# Editing a minibinder against a GTA-gp10 family protein

The surface covered by the binder was a helix and the following loop of a GTA-gp10 family protein from Phyllobacteriaceae. The binder was a 64-residue miniprotein that met this surface mainly through two helices. Every structure and outcome here was computed, and nothing was measured.

Target sequence: MISATFDGAEREFRIRREHVPYLERAMGRPLYAILRDFTAGEWRFDDVAAIVSFALHGPAPSDRQAMAFARQAAHYGVTLRASYAPHRNVVAVLERDGHGNFASLAADILTDTIFGDTKEASDA

Starting binder: MPRRDWPSPRMIRLAEEAIRQLRRRPRRKGRRRAVRAFLRFFRRHFRPDDPAFRYILRALRELR

The predicted pose of the binder on its target:
């Protein structure tokens, strides 16, 4: 979980591990590939918007239904196309303030999602 | 914006795609299991009097 100021307020950002396969399918590539793009300074508007919005708001009820159905369908060998529409308020902030100014936040969210459990594990 | 408990156009399109993929399958036993599971899923998430639910139910029954 990442805490950061967003649009003048302290907000919490988190992508639950159970949602990662759906989000990767919706974005069309692994989250690690997106993180590498961000590290290289190649932050696409749609990627920043999707990561920030999903981490801030989680899936909408319709997204949760679609994710649950897609997961069940995959169990029976049916692969469904996934999509995610970022919240309008998040898109508006990124348009207003420039999505590049949020690339480090999005990268921090991705890093926490991909590596957070490894960092916190009491590993032997 | 879709209503909370009503199917969105996205869910209808996903259901149609799932039906299309099942229709192409040659194995009837595996298809019946999938149809039964999808019916359970849609009954949990849609209102019983929803026209989209009735449409999806009809299409799934044709696959059995």
């Amino acid at each position: 979980m990442i805490s950061a100021t967003f649009d003048g307020a302290e907000r919490e950002f988190r992508i639950r591990r159970e949602h990662v396969p759906y989000l990767e399918r919706a974005m069309g590539r692994p989250l690690y590939a997106i993180l590498r793009d961000f590290t290289a300074g190649e932050w696409r508007f749609d990627d920043v918007a999707a990561i920030v919005s999903f981490a801030l708001h989680g899936p909408a009820p319709s997204d949760r239904q679609a994710m649950a159905f897609a997961r069940q369908a995959a169990h029976y060998g049916v692969t469904l196309r996934a999509s995610y529409a970022p919240h309008r308020n998040v898109v508006a902030v990124l348009e207003r303030d420039g999505h590049g100014n949020f690339a480090s936040l999005a990268a921090d969210i991705l890093t926490d999602t991909i590596f957070g459990d490894t960092k916190e594990a009491s590993d032997a | 914006m879709p209503r909370r408990d009503w199917p969105s156009p996205r869910m209808i399109r996903l259901a149609e795609e799932a039906i299309r993929q099942l229709r192409r399958r040659p194995r009837r036993k595996g298809r019946r299991r999938a149809v039964r599971a999808f019916l359970r899923f849609f009954r949990r998430h849609f209102r019983p009097d929803d026209p989209a639910f009735r449409y999806i139910l009809r299409a799934l029954r044709e696959l059995r």

At the start, binder R10 formed a salt bridge with target D63, and binder M11, L14, A18, F38, F41 and F42 surrounded target F69. Binder R33, A34 and A37 lay against target Y76, while binder Q21 reached the target loop at V78 and T79. Each trial edited the best binder so far, called the incumbent.

## Trial 1

With R10->K and R43->E, predicted affinity was higher, and both edits were kept. In the first helix, the lysine preserved the salt bridge to target D63 and the packing against A66, and added a hydrogen bond to the target backbone at S83. Binder M11 lost contact with target A66. Position 43 had no steady contact either way, so the lysine was the likelier contributor, though it was not tested alone.

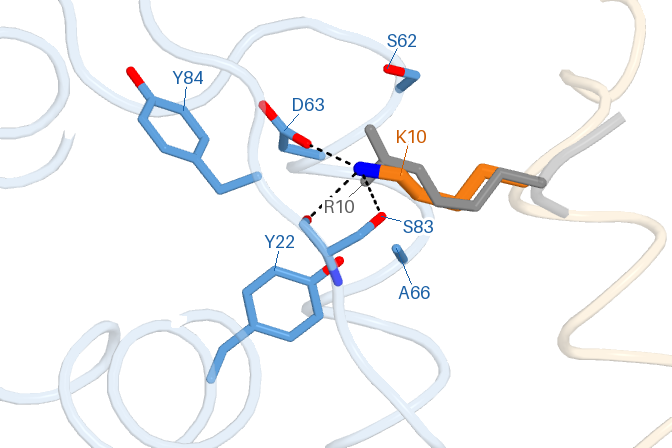
R10->K near target D63, A66 and S83, with the old side chain gray, the new one orange and target residues blue. Only one of the repeated predictions is pictured each time, with dashes for its possible hydrogen bonds; the description keeps to bonds found in a majority of the models.

## Trial 2

A34->I, F38->K and F46->Y were predicted to weaken binding greatly, leaving no reliable placement for the binder. In the incumbent, F38 had rested against target F69, Q72, A73 and V78, while the other two positions touched target Y76 and Q65. Burying a charge in that largely nonpolar patch was a plausible cause.

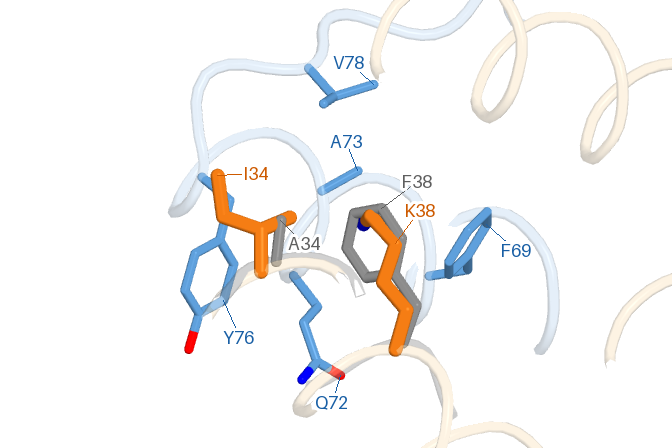
F38->K and A34->I, overlaid on the incumbent's pose beside target F69, Q72, A73, Y76 and V78.

## Trial 3

P7->I and F46->Y left predicted affinity about the same, and the incumbent stayed. The tyrosine kept the packing against target Q65 and added a hydrogen bond, while loop position 7 still had no steady contact. An exposed hydrogen bond may gain little over bonding to water. The result also suggested that F46->Y had not been the main problem in trial 2.

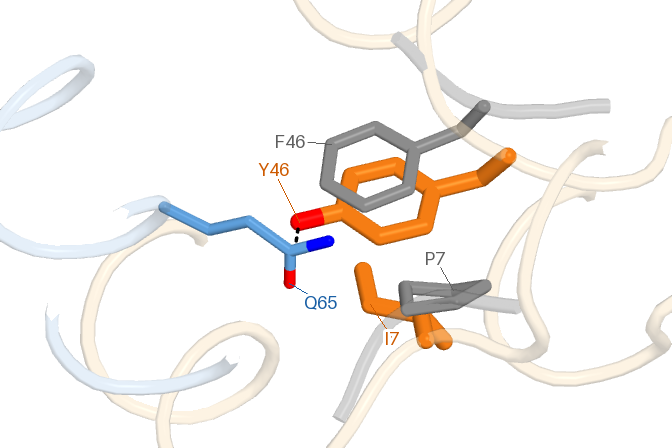
F46->Y and P7->I with target Q65.

## Trial 4

Predicted affinity was far lower with K10->E and A15->E, and the complex could not be modelled with confidence. The first edit replaced the salt-bridge partner of target D63 with a like charge. The second put a carboxylate where alanine had grazed target F69. Repulsion and charge burial could both have contributed.

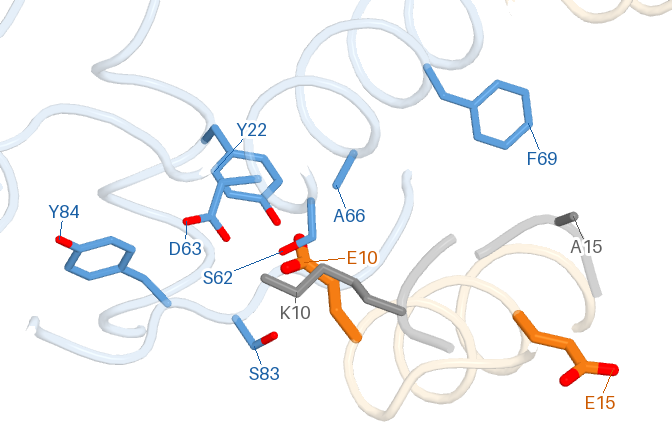
K10->E and A15->E, overlaid on the incumbent's pose near target D63, A66, F69 and S83.

## Trial 5

R4->L, M11->V and A37->G were predicted to strengthen binding, and all were carried forward. Valine kept contact with target Q65 but no longer reached F69. Glycine only brushed target Q72 and Y76, where alanine had made a backbone hydrogen bond and a packing contact, respectively. Position 4 had no steady partner. Binder F38 gained contact with target Y76, so smaller side chains may have let the helices settle differently, but the contacts did not fully explain the gain.

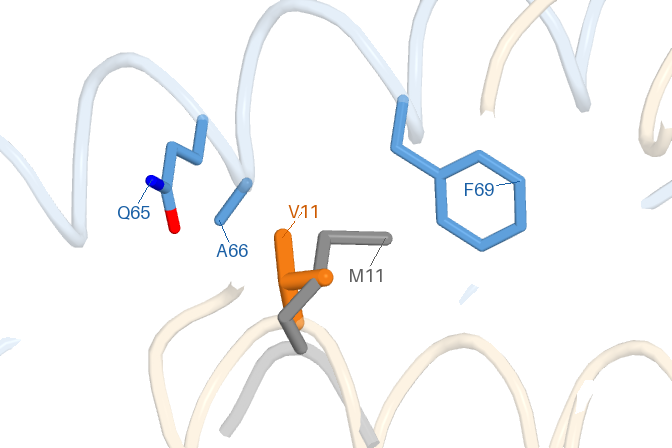
M11->V beside target Q65, A66 and F69.

## Trial 6

Together, S8->K, Q21->N and G37->L were expected to hurt badly, and no dependable binding arrangement emerged. Binder S8 had hydrogen-bonded to target Q65, and binder Q21 to the backbone of target T79. Lysine may have disrupted the first bond and the shorter asparagine the second, while leucine may have crowded target Q72 and Y76.

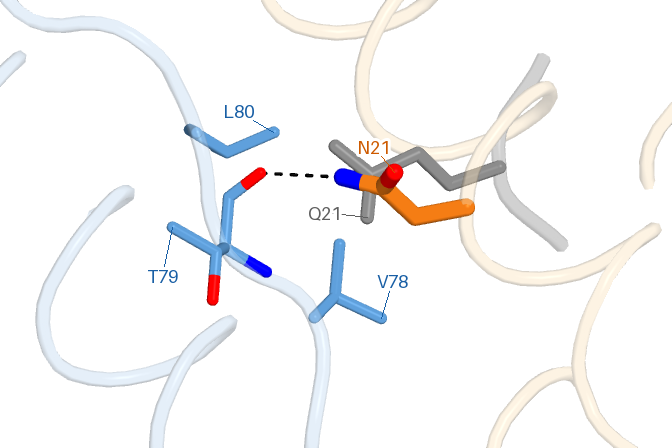
Q21->N beside target V78, T79 and L80.

## Trial 7

After P7->L and K10->D, predicted affinity was lower. Leucine, like proline, only skimmed target Q65. Aspartate lost the lysine's contacts and placed a negative charge close to target D63, the likely source of the penalty. New contacts elsewhere, including a hydrogen bond from binder R13 to target S83, did not compensate.

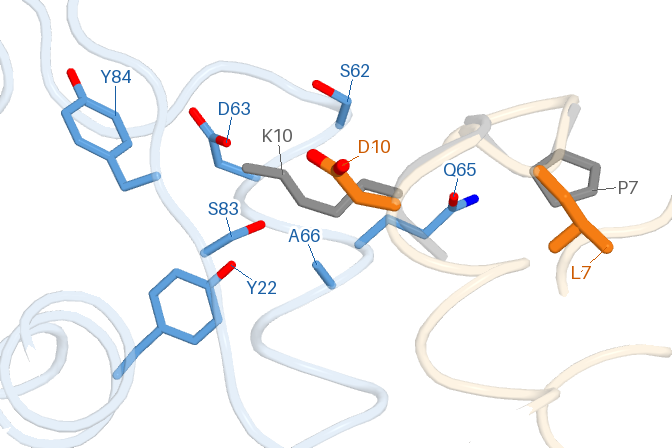
K10->D and P7->L near target D63, Q65, A66 and S83.

## Trial 8

K10->Y, E17->A and F46->L were predicted to weaken binding sharply, and the binder's position became uncertain. Tyrosine could not supply a positive charge for target D63. Alanine shortened a side chain that had lain against target L80 and R81, and leucine replaced the ring beside target Q65. These possible costs could not be separated.

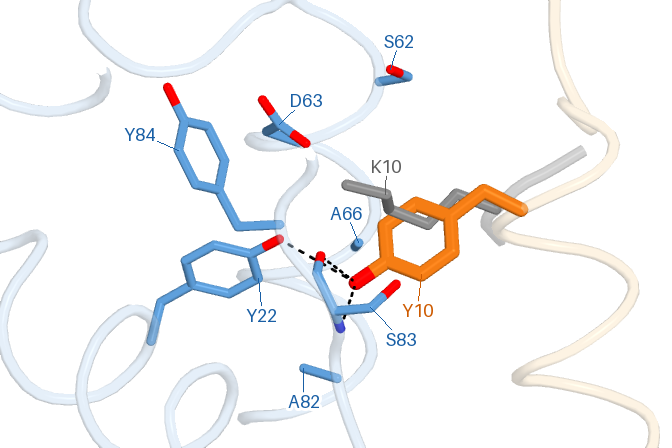
K10->Y near target S62, D63, A66 and S83.

## Trial 9

The combination of K10->N, R40->N and F41->I gave much lower predicted affinity, without a trustworthy model of the complex. Target D63 again lost its charged partner, and isoleucine probably could not cover target A68, F69 and Q72 as the phenylalanine ring had. Binder R40 had made only glancing contact with target Y76, so it seemed a less likely cause.

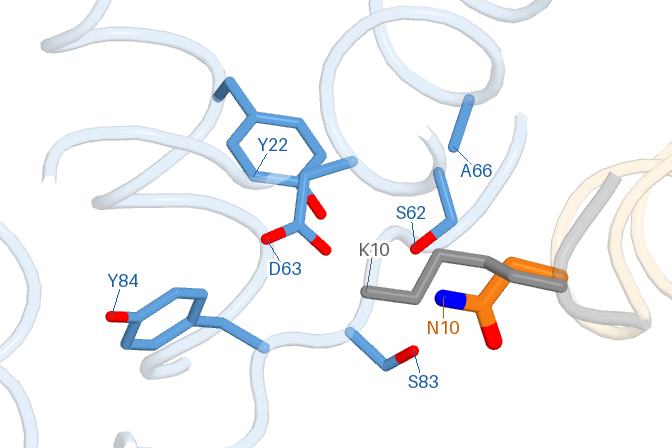
K10->N near target D63, A66 and S83.

## Trial 10

Binding was predicted to weaken greatly with P7->V, E17->L and F42->Y, and the binder could not be placed reliably. Leucine removed a negative charge beside target R81, while tyrosine added a hydroxyl to a ring that had packed against target F69. Either change might have been costly, whereas binder P7 had hardly touched the target.

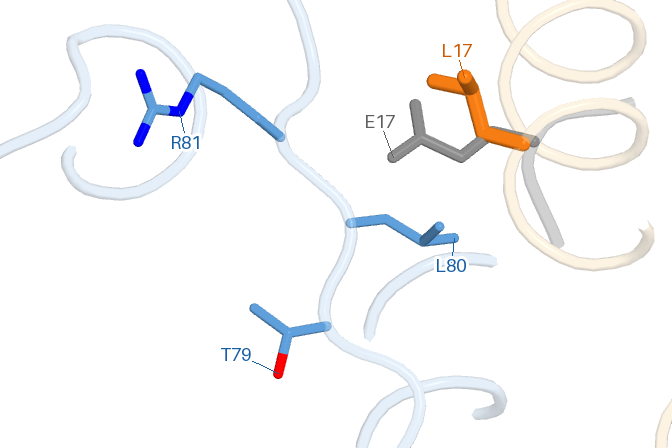
E17->L beside target T79, L80 and R81.

## Trial 11

S8->A, V11->T and F46->M were expected to hurt. Alanine kept the backbone hydrogen bond to target Q65 but lost the one from serine's hydroxyl. Threonine traded packing against Q65 for a hydrogen bond to the backbone of target A66, and methionine found no steady contact. Each edit thus loosened the hold on target Q65, a plausible shared explanation.

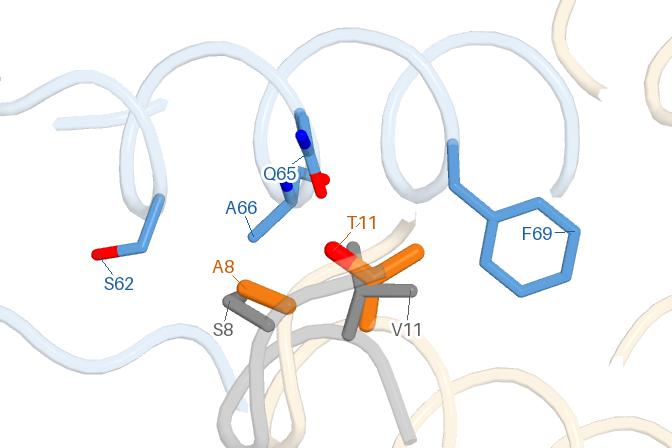
V11->T and S8->A near target S62, Q65, A66 and F69.

## Trial 12

With A15->V, E17->R and A18->S, predicted affinity was far lower and the bound geometry was unresolved. Both alanines had sat against target F69, where valine may have been too bulky and serine too polar. Arginine also brought a like charge toward target R81.

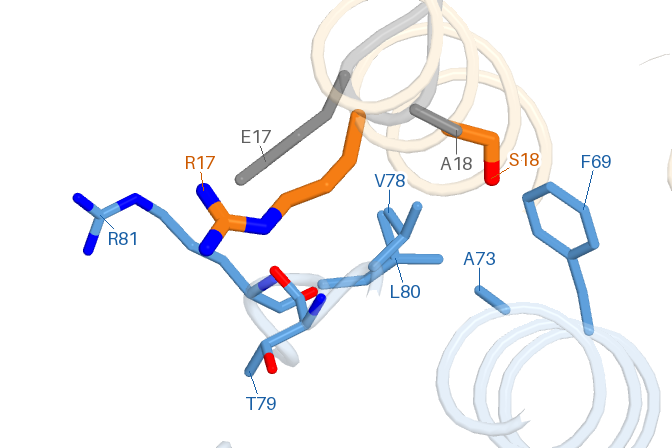
E17->R and A18->S, overlaid on the incumbent's pose near target F69, V78, L80 and R81.

## Trial 13

V11->Q and L22->M were expected to hurt severely, and yielded no convincing complex. The original side chains had packed against target Q65 and V78, respectively. Longer, more flexible replacements may have fitted poorly, although the starting design had accommodated methionine at position 11. The contacts alone did not explain so large a loss.

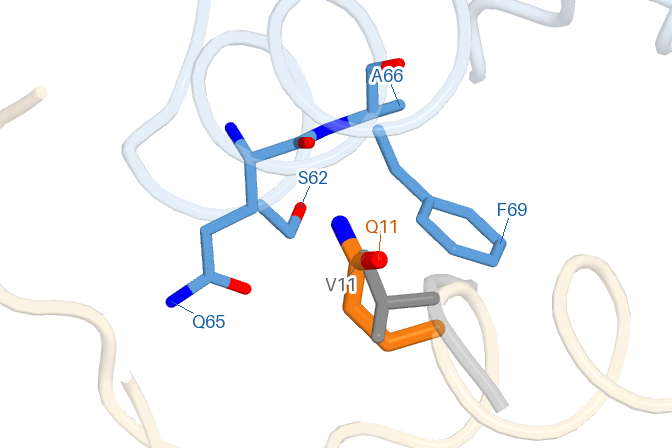
V11->Q near target S62, Q65, A66 and F69.

## Trial 14

W6->Y, L14->Q and F41->T lowered predicted affinity by a wide margin. Position 6 kept its backbone hydrogen bond to target Q65. Glutamine still touched target A66, F69 and L80, and even added hydrogen bonds to the target backbone at A66 and R81. However, threonine lost target A68, and binder A18 and F38 also lost packing. The new bonds apparently could not repay the cost of making a hydrophobic core more polar.

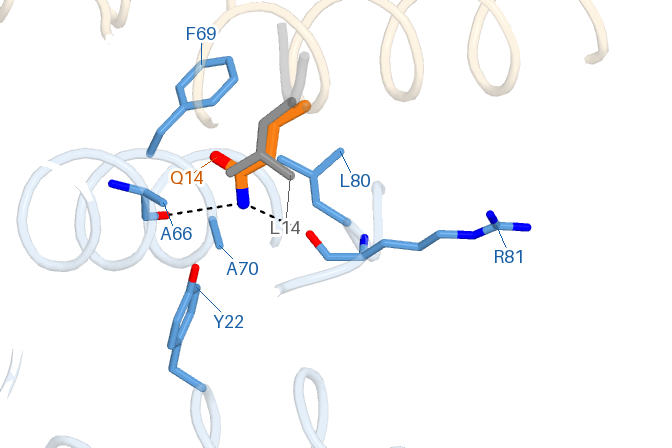
L14->Q among target A66, F69, L80 and R81.

## Trial 15

P7->I, Q21->R and R28->A were expected to help, and this variant became the incumbent. Arginine reproduced glutamine's packing against target V78 and its hydrogen bond to the T79 backbone. Position 7 remained marginal and position 28 had no steady contact. Binder V11 gained packing against target A66, while binder E17 and F38 lost theirs against target R81 and V78, respectively. These shifts offered no clear reason for the improvement.

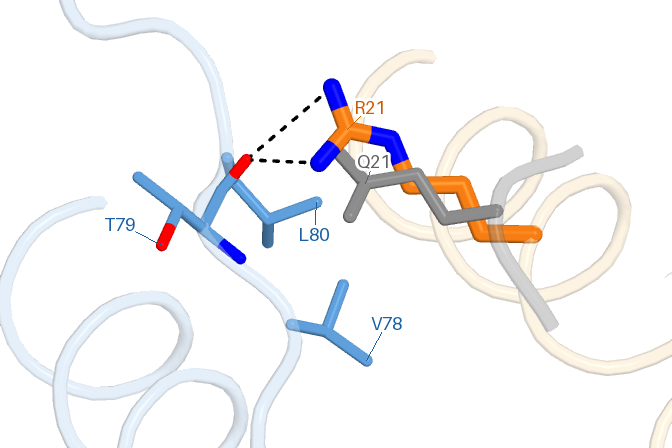
Q21->R beside target V78, T79 and L80.

## Trial 16

R33->W and R40->Y were predicted to weaken binding substantially. Tryptophan still lay against target Y76, but tyrosine made no steady contact. Target Y76 also lost its backbone hydrogen bond from binder R25 and its packing with binder F38, suggesting that the new rings disturbed the fit at this end of the site.

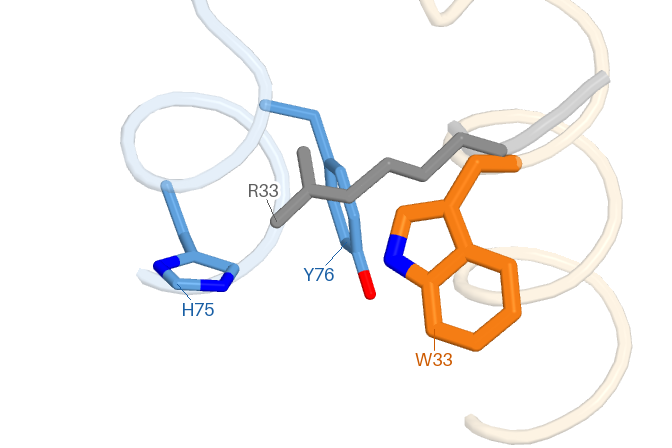
R33->W beside target H75 and Y76.

## Trial 17

Predicted affinity was lower for R25->E with F38->L. Binder R25 had hydrogen-bonded to the target backbone at Y76 and G77, and glutamate, whose carboxylate cannot donate such bonds, made no lasting contact. Leucine retained target F69, Q72 and A73 but fell short of Y76. Either loss could have loosened the grip where the target helix ends.

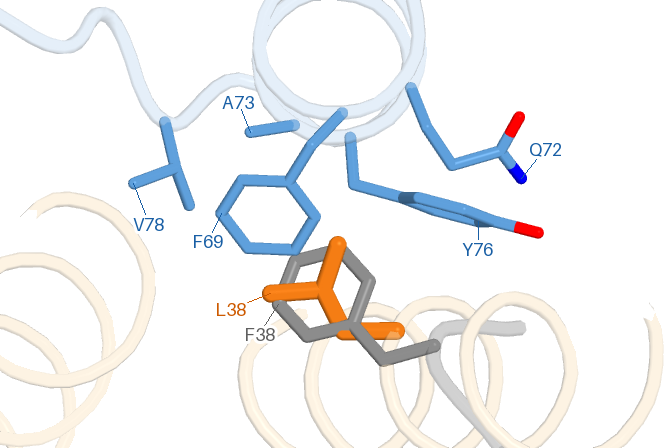
F38->L among target F69, Q72, A73, Y76 and V78.

## Trial 18

W6->K, L14->A and R21->Y were expected to hurt, and the incumbent was retained. Position 6 lost its backbone hydrogen bond to target Q65. Alanine touched target F69 but no longer A66 or L80, probably leaving a gap. Tyrosine stayed against target V78 but bonded to the backbone of G77 instead of T79, and binder R25 and F38 both lost contact with target Y76.

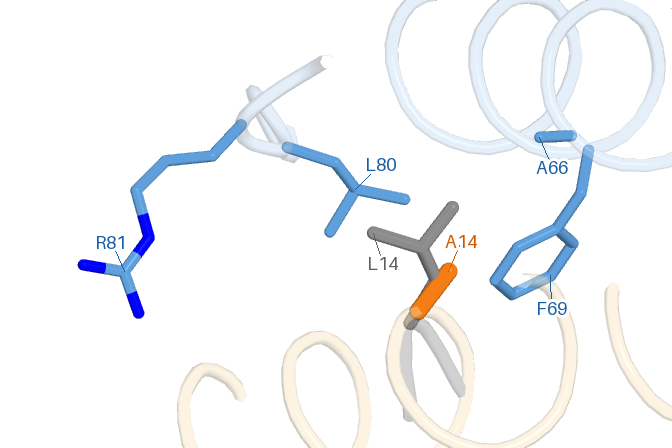
L14->A among target A66, F69, L80 and R81.

## The final design

The best design came from trial 15 and carried R4->L, P7->I, R10->K, M11->V, Q21->R, R28->A, A37->G and R43->E. Its predicted affinity was far higher than that of the starting binder, and its interface was modelled with confidence.

Final binder: MPRLDWISPKVIRLAEEAIRRLRRRPRAKGRRRAVRGFLRFFERHFRPDDPAFRYILRALRELR

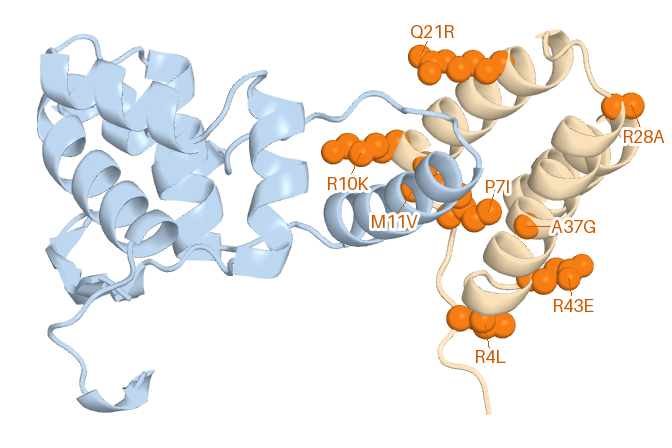
The whole final complex, with the target pale blue, the binder pale orange and side chains that differ from the start as orange spheres.

## What this target wants from a binder

The predictions favored a hydrophobic cradle around target F69, built from binder L14, the rings of F38, F41 and F42, and small alanines at 15 and 18. Variants that put polar or charged side chains there fared much worse, and those that shrank L14 or F38 also lost ground. Because edits came in groups, these single-position preferences remain inferences.

Around that core, the predictions favored complementary charges, with binder K10 facing target D63 and binder E17 forming a salt bridge with target R81 in the final model. Target Q65 was best served by the binder's W6 backbone, S8 hydroxyl, compact V11 and an aromatic ring at 46. At the other end, the favored arrangement had long hydrogen-bond donors at binder 21 and 25 reaching the target backbone, with a small residue at 37. The changes to avoid were acidic or neutral replacements for binder K10, polarity in the core, and added bulk beside target Y76.